The target is the DNA repair protein MmcB-related protein from Alphaproteobacteria.

Target sequence: MIMICSHSNMSNRRKTTLELTRGVCRLFETLGFATLKEFKLPNRRRVDVIAMDPKGNFSIIEVKSTIGDYKTDNKWLEYLPYCQQFYFAVPYNFPTEIIPKECGIIVADAFDAAVKKDSFRSKLNPIRHRHQLIRFGYVAGTRVNQPDCASIKSHAF

Starting minibinder sequence: MSEEARRLEREARRLRREAKIVLREAEGPNPAKAEAVRRLLEQVRRAYQAYRRSGFDPEIEAELGRRFNDLTMQRIEIAYIMAQ

Predicted structure:
């Protein structure tokens, strides 16, 4: 008989991931970046957070709540062509020495986040950069005016 | 006022607000955590007041940005260690 206890572990990891993501977004917004969560890249991968500064420079942030999540995930390599800076966001107890020297490190909890190590800066391919700017703007504009009240108008008789 | 000064103001306000939430939750049930958060709040107040006394000096802005990042890291550490 397969143990049911794994349900609570998966639920706790999702709760922790959501909390860390919230802290990351608060940090970047305080620093003057616009942020989007669950952003789809042209390669069909979805990143946890993408942040854009006023000059159009992109940072991608991947949240790793556990060492296991970090070690089993090589998809972040596919994100590197789509940003100038890349960070892992991790809880306080994460062993950050295993993170590659090129990657930035953010430490977060449910309330806040801080930069432990800044990311190396890379140039983005100009054609890819233009498409990323257009895609970011389109997604942001769509989400900000999303008609969550469209069904409410149907209730207005 | 410079963009960096506005960022530092928002950062200081956010850190103070989040620390006060942690303080309210710790007061009573965890007096050691509450005391550590009170000490942190005093450090935030002193750092921001020193920045204001500098006349919002741009060279001090970069130093203060690093200081507030460090203070935020300390708040995260306090929350983690005191939960153990």
């Amino acid at each position: 008989m397969i143990m049911i206890c794994s349900h609570s572990n998966m639920s706790n990891r999702r709760k922790t991931t959501l909390e860390l993501t919230r802290g990351v977004c608060r940090l970047f917004e305080t620093l003057g970046f616009a942020t989007l969560k669950e952003f789809k890249l042209p390669n069909r991968r979805r990143v946890d957070v993408i942040a854009m500064d006023p000059k159009g420079n992109f940072s991608i942030i991947e949240v790793k709540s556990t060492i296991g999540d970090y070690k089993t995930d090589n998809k972040w390599l596919e994100y590197l062509p789509y940003c100038q800076q890349f960070y892992f966001a991790v809880p306080y107890n994460f062993p950050t020495e295993i993170i590659p020297k090129e990657c930035g490190i953010i430490v977060a909890d449910a309330f806040d986040a801080a930069v432990k190590k800044d990311s190396f800066r890379s140039k983005l391919n100009p054609i890819r950069h233009r498409h990323q700017l257009i895609r970011f703007g389109y997604v942001a504009g769509t989400r900000v005016n999303q008609p969550d009240c469209a069904s409410i108008k149907s209730h207005a008789f | 006022m410079s963009e960096e000064a506005r960022r530092l103001e928002r950062e200081a306000r956010r850190l103070r607000r989040e620390a006060k939430i942690v303080l309210r939750e710790a007061e009573g049930p965890n007096p050691a955590k509450a005391e550590a958060v009170r000490r942190l709040l005093e450090q935030v107040r002193r750092a921001y007041q020193a920045y204001r006394r500098s006349g919002f000096d741009p060279e001090i802005e970069a130093e203060l940005g690093r200081r507030f990042n460090d203070l935020t890291m300390q708040r995260i550490e306090i929350a983690y260690i005191m939960a153990q």

All structures and binding outcomes here are computed predictions rather than measurements.

## Mutant 1

Q: Does a binder carrying E11G, E18V and N69E retain, exceed or fall short of the starting design's predicted binding?

A: It falls far short, and cannot be placed reliably on the target. Originally, binder E11 rests against target T30, binder E18 forms a salt bridge with target R26, and binder N69 hydrogen-bonds to the backbone of target V115. Any of the substitutions could be responsible. The starting design remains the parent sequence, on which the next mutant is built.

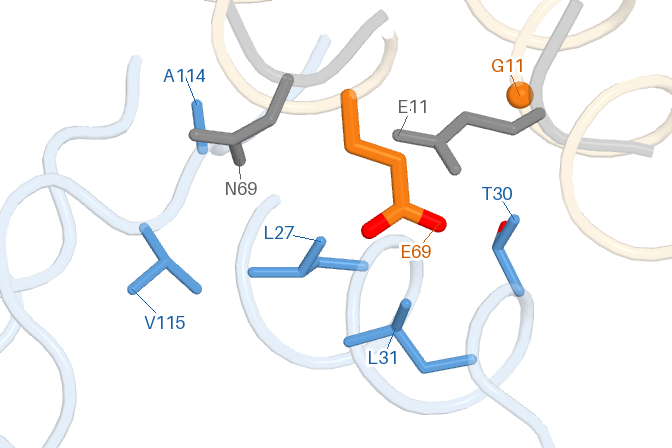
N69E and E11G are overlaid on the parent's pose near target T30, A114 and V115, with old side chains gray, new ones orange and target residues blue. These views use one predicted model apiece and draw its polar contacts as dashes; the discussion ignores those that don't recur across predictions.

## Mutant 2

Q: Is predicted binding preserved in the E11A, R75P, E77D mutant?

A: No, it is greatly reduced, and no dependable pose emerges. In the parent, binder E11 touches target T30, binder R75 pairs with target D109, and binder E77 hydrogen-bonds to target Y92. Proline removes a charge and may distort the binder's third helix, while the shorter alanine and aspartate may not reach their partners. These effects cannot be separated here.

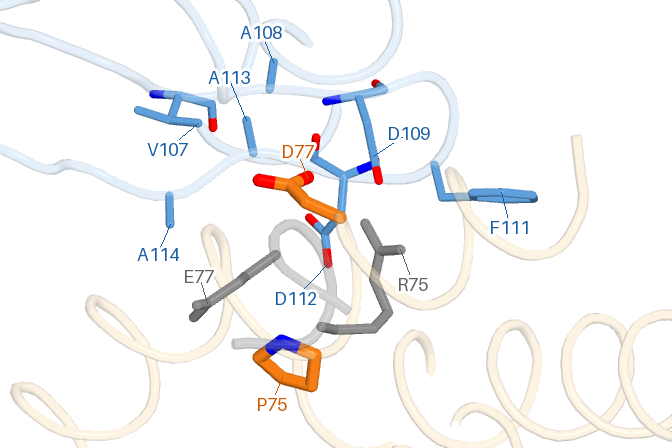
R75P and E77D are overlaid on the parent's pose near target V107, D109 and D112.

## Mutant 3

Q: Give a verdict on E18Q: tighter, looser or the same binding?

A: Tighter, by prediction. Binder E18, on the first helix, has a salt bridge with target R26 and lies against target F111, whereas Q18 only grazes target D112. Binder R75 gains contact with D112, although binder E11 also comes near that like charge. These contacts do not clearly explain the gain. E18Q joins the parent sequence.

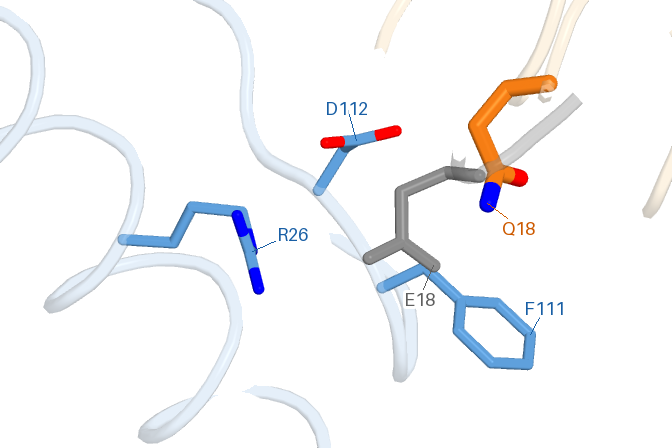
E18Q is shown with target R26, F111 and D112.

## Mutant 4

Q: If the Y80F mutant were made, would it lose grip on the target?

A: No, its predicted grip stays about the same. At this position on the binder's third helix, both rings lie against target Y92 and N93, which suggests that the tyrosine hydroxyl adds little. The parent sequence keeps Y80.

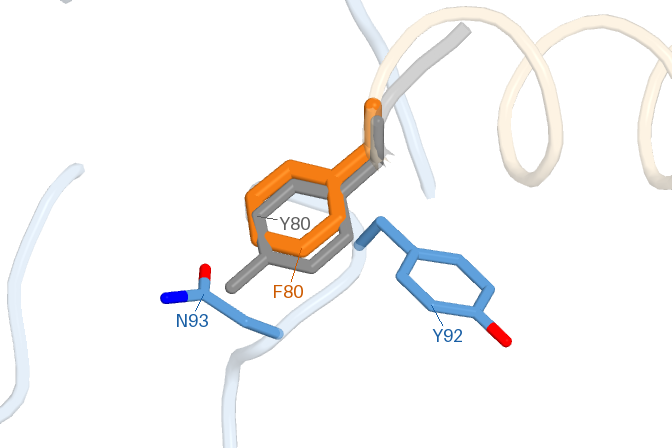
Y80F is shown beside target Y92 and N93.

## Mutant 5

Q: Do R7S, R14W and E77L strengthen the binder's hold on the target?

A: No, predicted binding gets much weaker, with no trustworthy placement. The substitutions remove side chains that make polar links: binder R7 to the backbone of target E29, binder R14 to target D112, and binder E77 to target Y92. Tryptophan cannot replace a salt bridge, nor leucine a side-chain hydrogen bond, but which loss matters most is unclear.

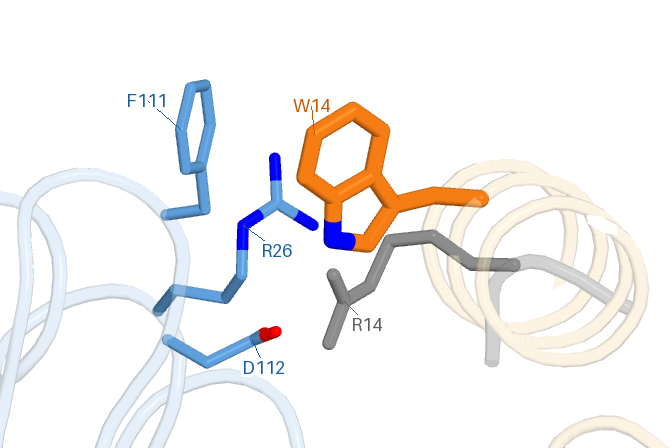
R14W is overlaid on the parent's pose near target R26, F111 and D112.

## Mutant 6

Q: Is R7Y likely to make the binder stickier toward the target?

A: No, it is predicted to be less sticky. Binder R7, on the first helix, hydrogen-bonds to the backbone of target E29 and touches T30. Tyrosine instead bonds to the backbone of target T30 and L31 and rests against both, while binder R75 loses its packing against target D112. The new contacts apparently do not make up for the old, and R7 stays.

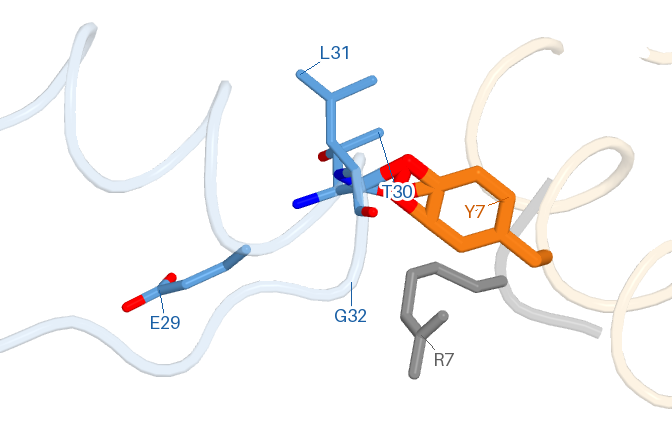
R7Y is shown with target E29, T30, L31 and G32.

## Mutant 7

Q: Does the R14Y, M73F, Y80L mutant retain, exceed or fall short of the parent sequence's binding?

A: It is predicted to fall far short, and its position on the target is uncertain. Binder R14 gives up the charge that pairs with target D112. A rigid ring replaces flexible binder M73 beside target V107, A114 and K116, and binder Y80 loses the ring that meets target Y92 and N93. This mutant alone cannot apportion the blame.

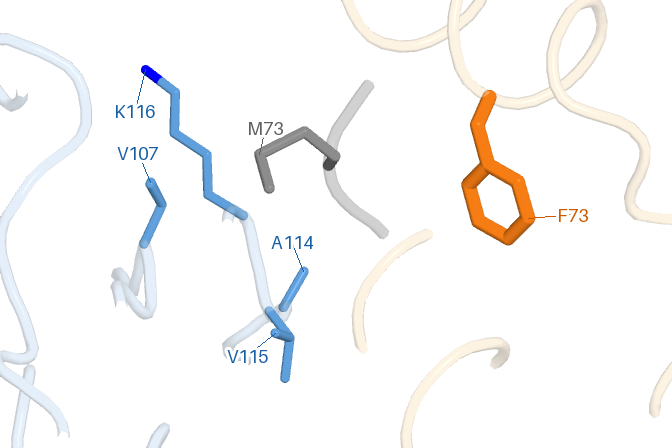
M73F is overlaid on the parent's pose near target V107, A114 and K116.

## Mutant 8

Q: Is binding preserved with E11N, E77I and A79Y?

A: No, modelled binding drops sharply, leaving no reliable complex. In the parent, binder E11 contacts target T30, binder E77 bonds to target Y92, and binder A79 just brushes target D109. Isoleucine cannot keep that hydrogen bond, and tyrosine may crowd position 79, though neither effect is isolated.

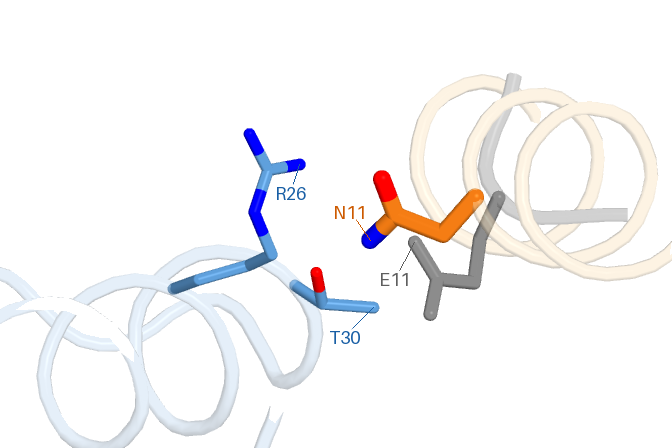
E11N is overlaid on the parent's pose near target R26 and T30.

## Mutant 9

Q: What is the verdict on Y80L alone: tighter, looser or the same?

A: Far looser in the prediction, with no convincing pose. Binder Y80 lies against target Y92 and N93, and phenylalanine serves about equally well there. Since leucine is also hydrophobic, the site probably needs the flat face of an aromatic ring. This substitution could by itself account for the result of mutant 7.

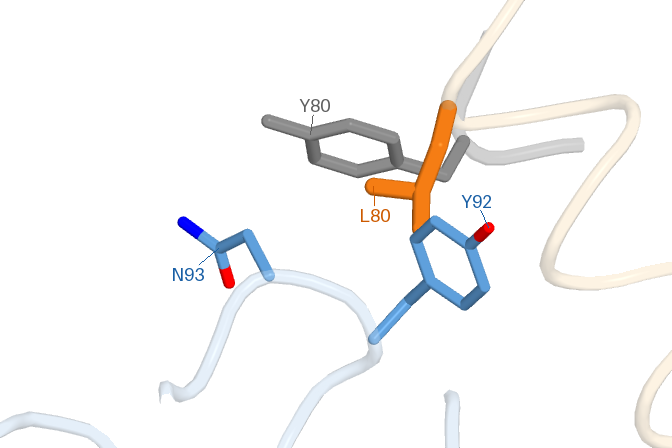
Y80L is overlaid on the parent's pose beside target Y92 and N93.

## Mutant 10

Q: Would a binder with Q18R, Q74F and Y80F lose grip on the target?

A: No, its grip is expected to tighten. Binder position 18 gives up its faint touch on target D112, position 74 has no lasting contact before or after, and F80 keeps the contacts with target Y92 and N93. The pose shifts: binder E11 leaves target T30, while on the second helix binder E42 gains a salt bridge with target R26 and binder R45 meets R26 despite their like charges.

Y80F alone changes little, so the other substitutions may act indirectly, perhaps through this shift. All three enter the parent sequence.

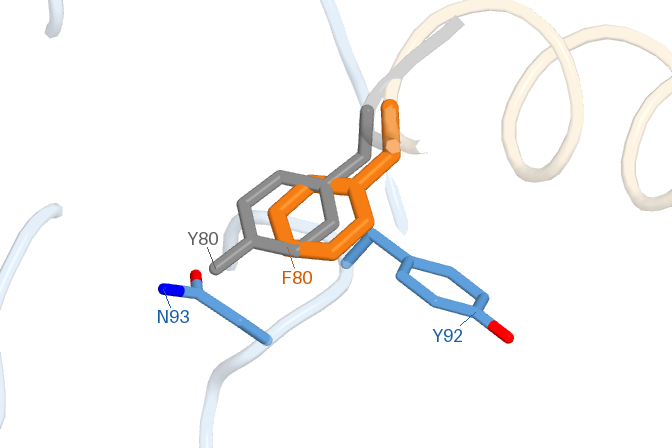
Y80F is shown with target Y92 and N93.

## Mutant 11

Q: Do K33T, T72A and M73Y strengthen how the binder holds the target?

A: Yes, they strengthen predicted binding. Binder position 33, on the second helix, makes no stable contact either way. Binder T72 lies against target D112, A113 and A114, whereas the smaller alanine only skims the latter two, and binder R75 now settles against D112. Binder Y73 keeps methionine's contacts and adds target Y92, which binder I76 stops touching. No single substitution can be credited, and all three are carried forward.

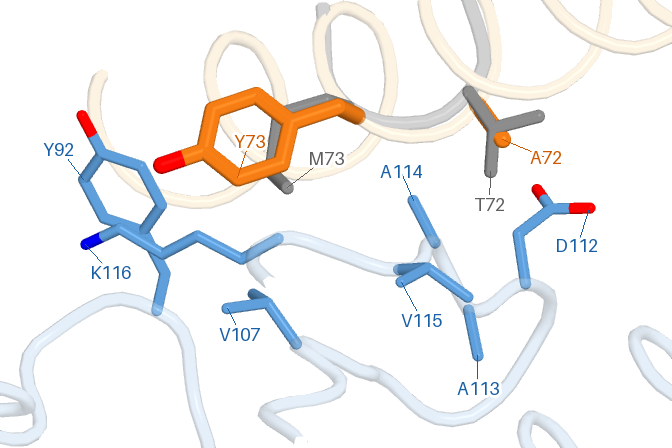
M73Y and T72A are shown with target Y92, V107, D112, A114 and K116.

## Mutant 12

Q: Is the reversal Y73M likely to make the binder stickier?

A: No, predicted binding is about unchanged. Methionine still meets target V107, A114 and K116, and binder I76 takes over the contact with target Y92. Either side chain seems to cover this largely nonpolar patch, so the previous gain more likely comes from T72A, K33T or both. The parent sequence keeps Y73.

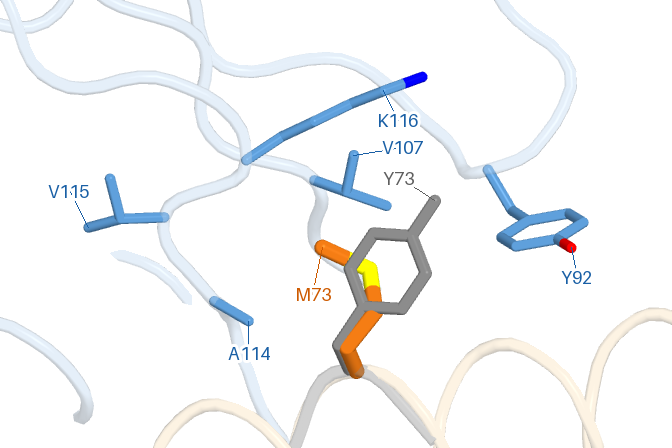
Y73M is shown with target Y92, V107, A114 and K116.

## Mutant 13

Q: Does the E77I mutant retain, exceed or fall short of the parent sequence's binding?

A: Its computed binding falls far short, and no pose can be trusted. Binder E77, on the third helix, both touches target Y92 and hydrogen-bonds to it. Isoleucine's branched, nonpolar side chain cannot accept that bond, so the polar link is probably important. Replacing E77 may also contribute to the losses in mutants 2, 5 and 8.

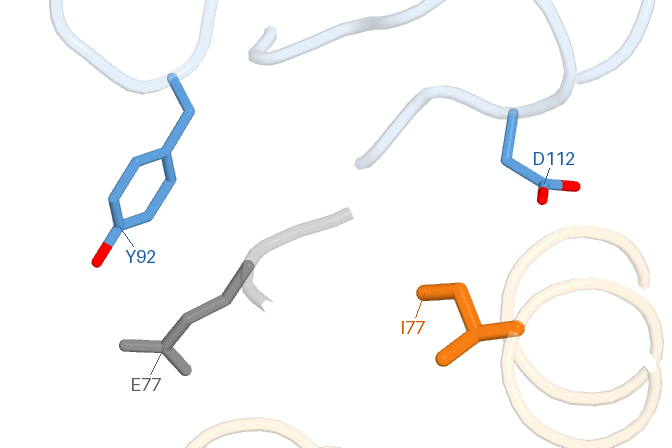
E77I is overlaid on the parent's pose with target Y92 and D112.

## Mutant 14

Q: Is binding preserved in the R45H, A72T, I76F mutant?

A: No, it is predicted to be greatly reduced. Binder H45 keeps the hydrogen bond to target T30 but lacks arginine's salt bridge with target D112. Binder T72 touches target A114, and binder F76 gains target Y92 while losing A113. Binder Y48, R52 and F68 all lose contacts with target T30, suggesting a wider loosening that cannot be traced to one substitution.

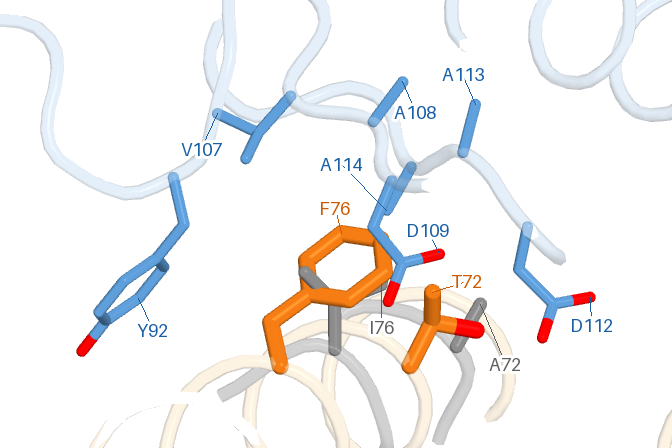
I76F and A72T are shown with target Y92, V107, D109, D112 and A114.

## Mutant 15

Q: Give a verdict on Y73N, R75E and I76W: tighter, looser or the same?

A: Much looser, as modelled, with no well-defined complex. Binder R75 bridges to target D109 and D112, which would probably repel a glutamate. Tryptophan may be too large where binder I76 fits against target V107, A108 and A113, and asparagine offers less nonpolar surface than binder Y73. Each is a plausible cause.

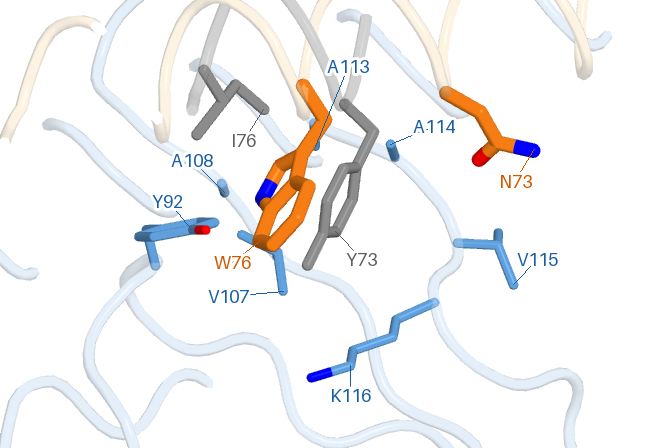
I76W and Y73N are overlaid on the parent's pose near target Y92, V107, A113 and K116.

## Mutant 16

Q: If the F80H mutant were made, would it lose grip?

A: No, its expected grip stays about the same. Histidine lies against target Y92 and N93 as phenylalanine does, and binder R45 regains packing against target R26. A polar ring works where leucine does not, supporting the idea that flat shape matters more here than hydrophobicity. The parent sequence keeps F80.

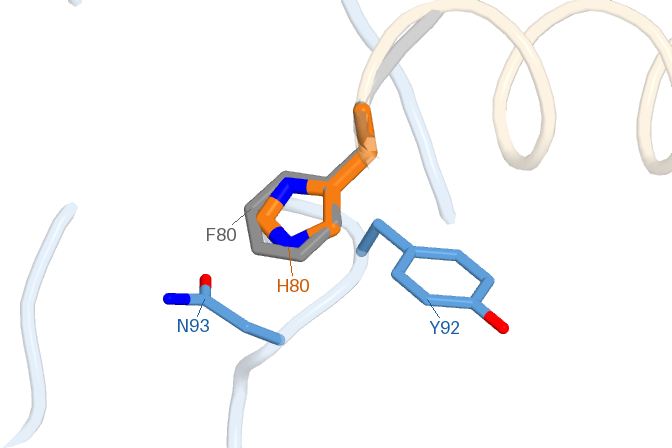
F80H is shown beside target Y92 and N93.

## Mutant 17

Q: Do Q49N, R52I and N69M strengthen the binder's hold?

A: No, predicted binding gets far weaker, and the binder's placement becomes doubtful. In the parent, binder Q49 touches target T30, while binder R52 and N69 hydrogen-bond to the backbone of target T30 and V115, respectively. Nonpolar replacements would forfeit those bonds, and asparagine shortens the reach of position 49. Their separate costs are unknown.

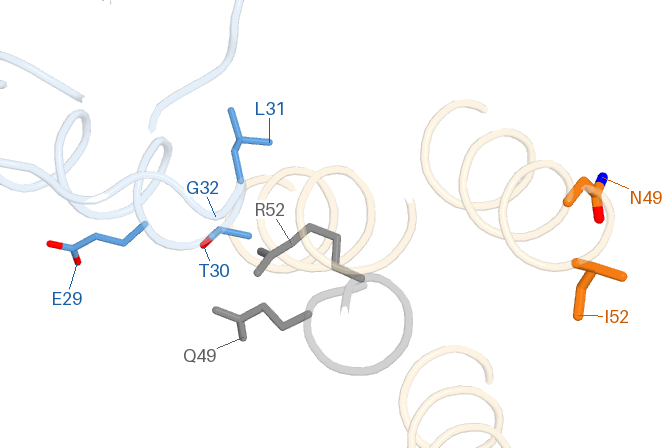
R52I and Q49N are overlaid on the parent's pose near target T30, L31 and G32.

## Mutant 18

Q: Are L41N, R52Y and I76H likely to make the binder stickier?

A: No, it is predicted to be far less sticky, with no credible pose. Binder L41 only grazes target D112, but binder R52 bonds to the backbone of target T30, and binder I76 nestles against target V107, A108 and A113. Tyrosine may miss that bond, and polar histidine may suit that patch poorly, though neither is tested alone. The parent sequence stands.

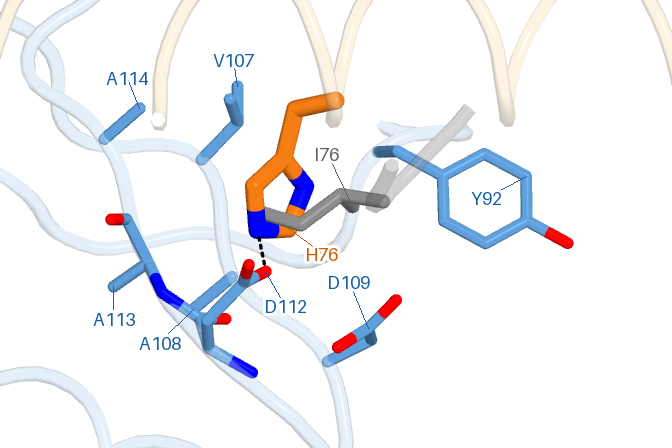
I76H is shown with target V107, A108, D109, D112 and A113.

## What this target wants from a binder

The best design is mutant 11, predicted to bind far better than the start. Relative to the start, it carries E18R, K33T, T72A, M73Y, Q74F and Y80F.

Final sequence: MSEEARRLEREARRLRRRAKIVLREAEGPNPATAEAVRRLLEQVRRAYQAYRRSGFDPEIEAELGRRFNDLAYFRIEIAFIMAQ

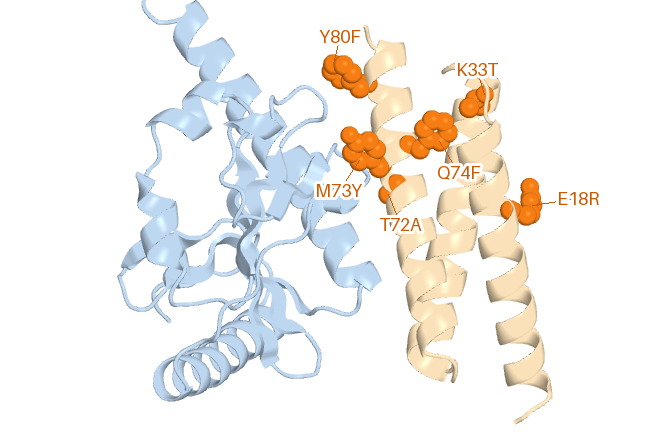
The final complex is shown with the target pale blue, the binder pale orange and side chains that differ from the start as orange spheres.

The predictions favor an interface carried by the binder's second and third helices. The clearest preferences, from single substitutions, lie around target Y92: an aromatic ring at binder position 80 (tyrosine, phenylalanine or histidine) and a hydrogen-bonding glutamate at 77. Binder position 73 accepts methionine or tyrosine against target V107, A114 and K116.

Other preferences rest on contacts and combined substitutions, so they are less certain. The predictions favor arginines at binder 45 and 75 facing the acidic target loop of D109 and D112, a compact hydrophobic residue such as isoleucine at binder 76, and binder R52 and N69 as hydrogen-bond partners for the target backbone. Binder E42 pairs with target R26, while binder Y48, Q49 and F68 surround target T30.

The substitutions most clearly disfavored are Y80L and E77I, and less severely R7Y. The predictions also suggest avoiding proline or a negative charge at binder 75, rings at 76, and nonpolar residues at 52 and 69.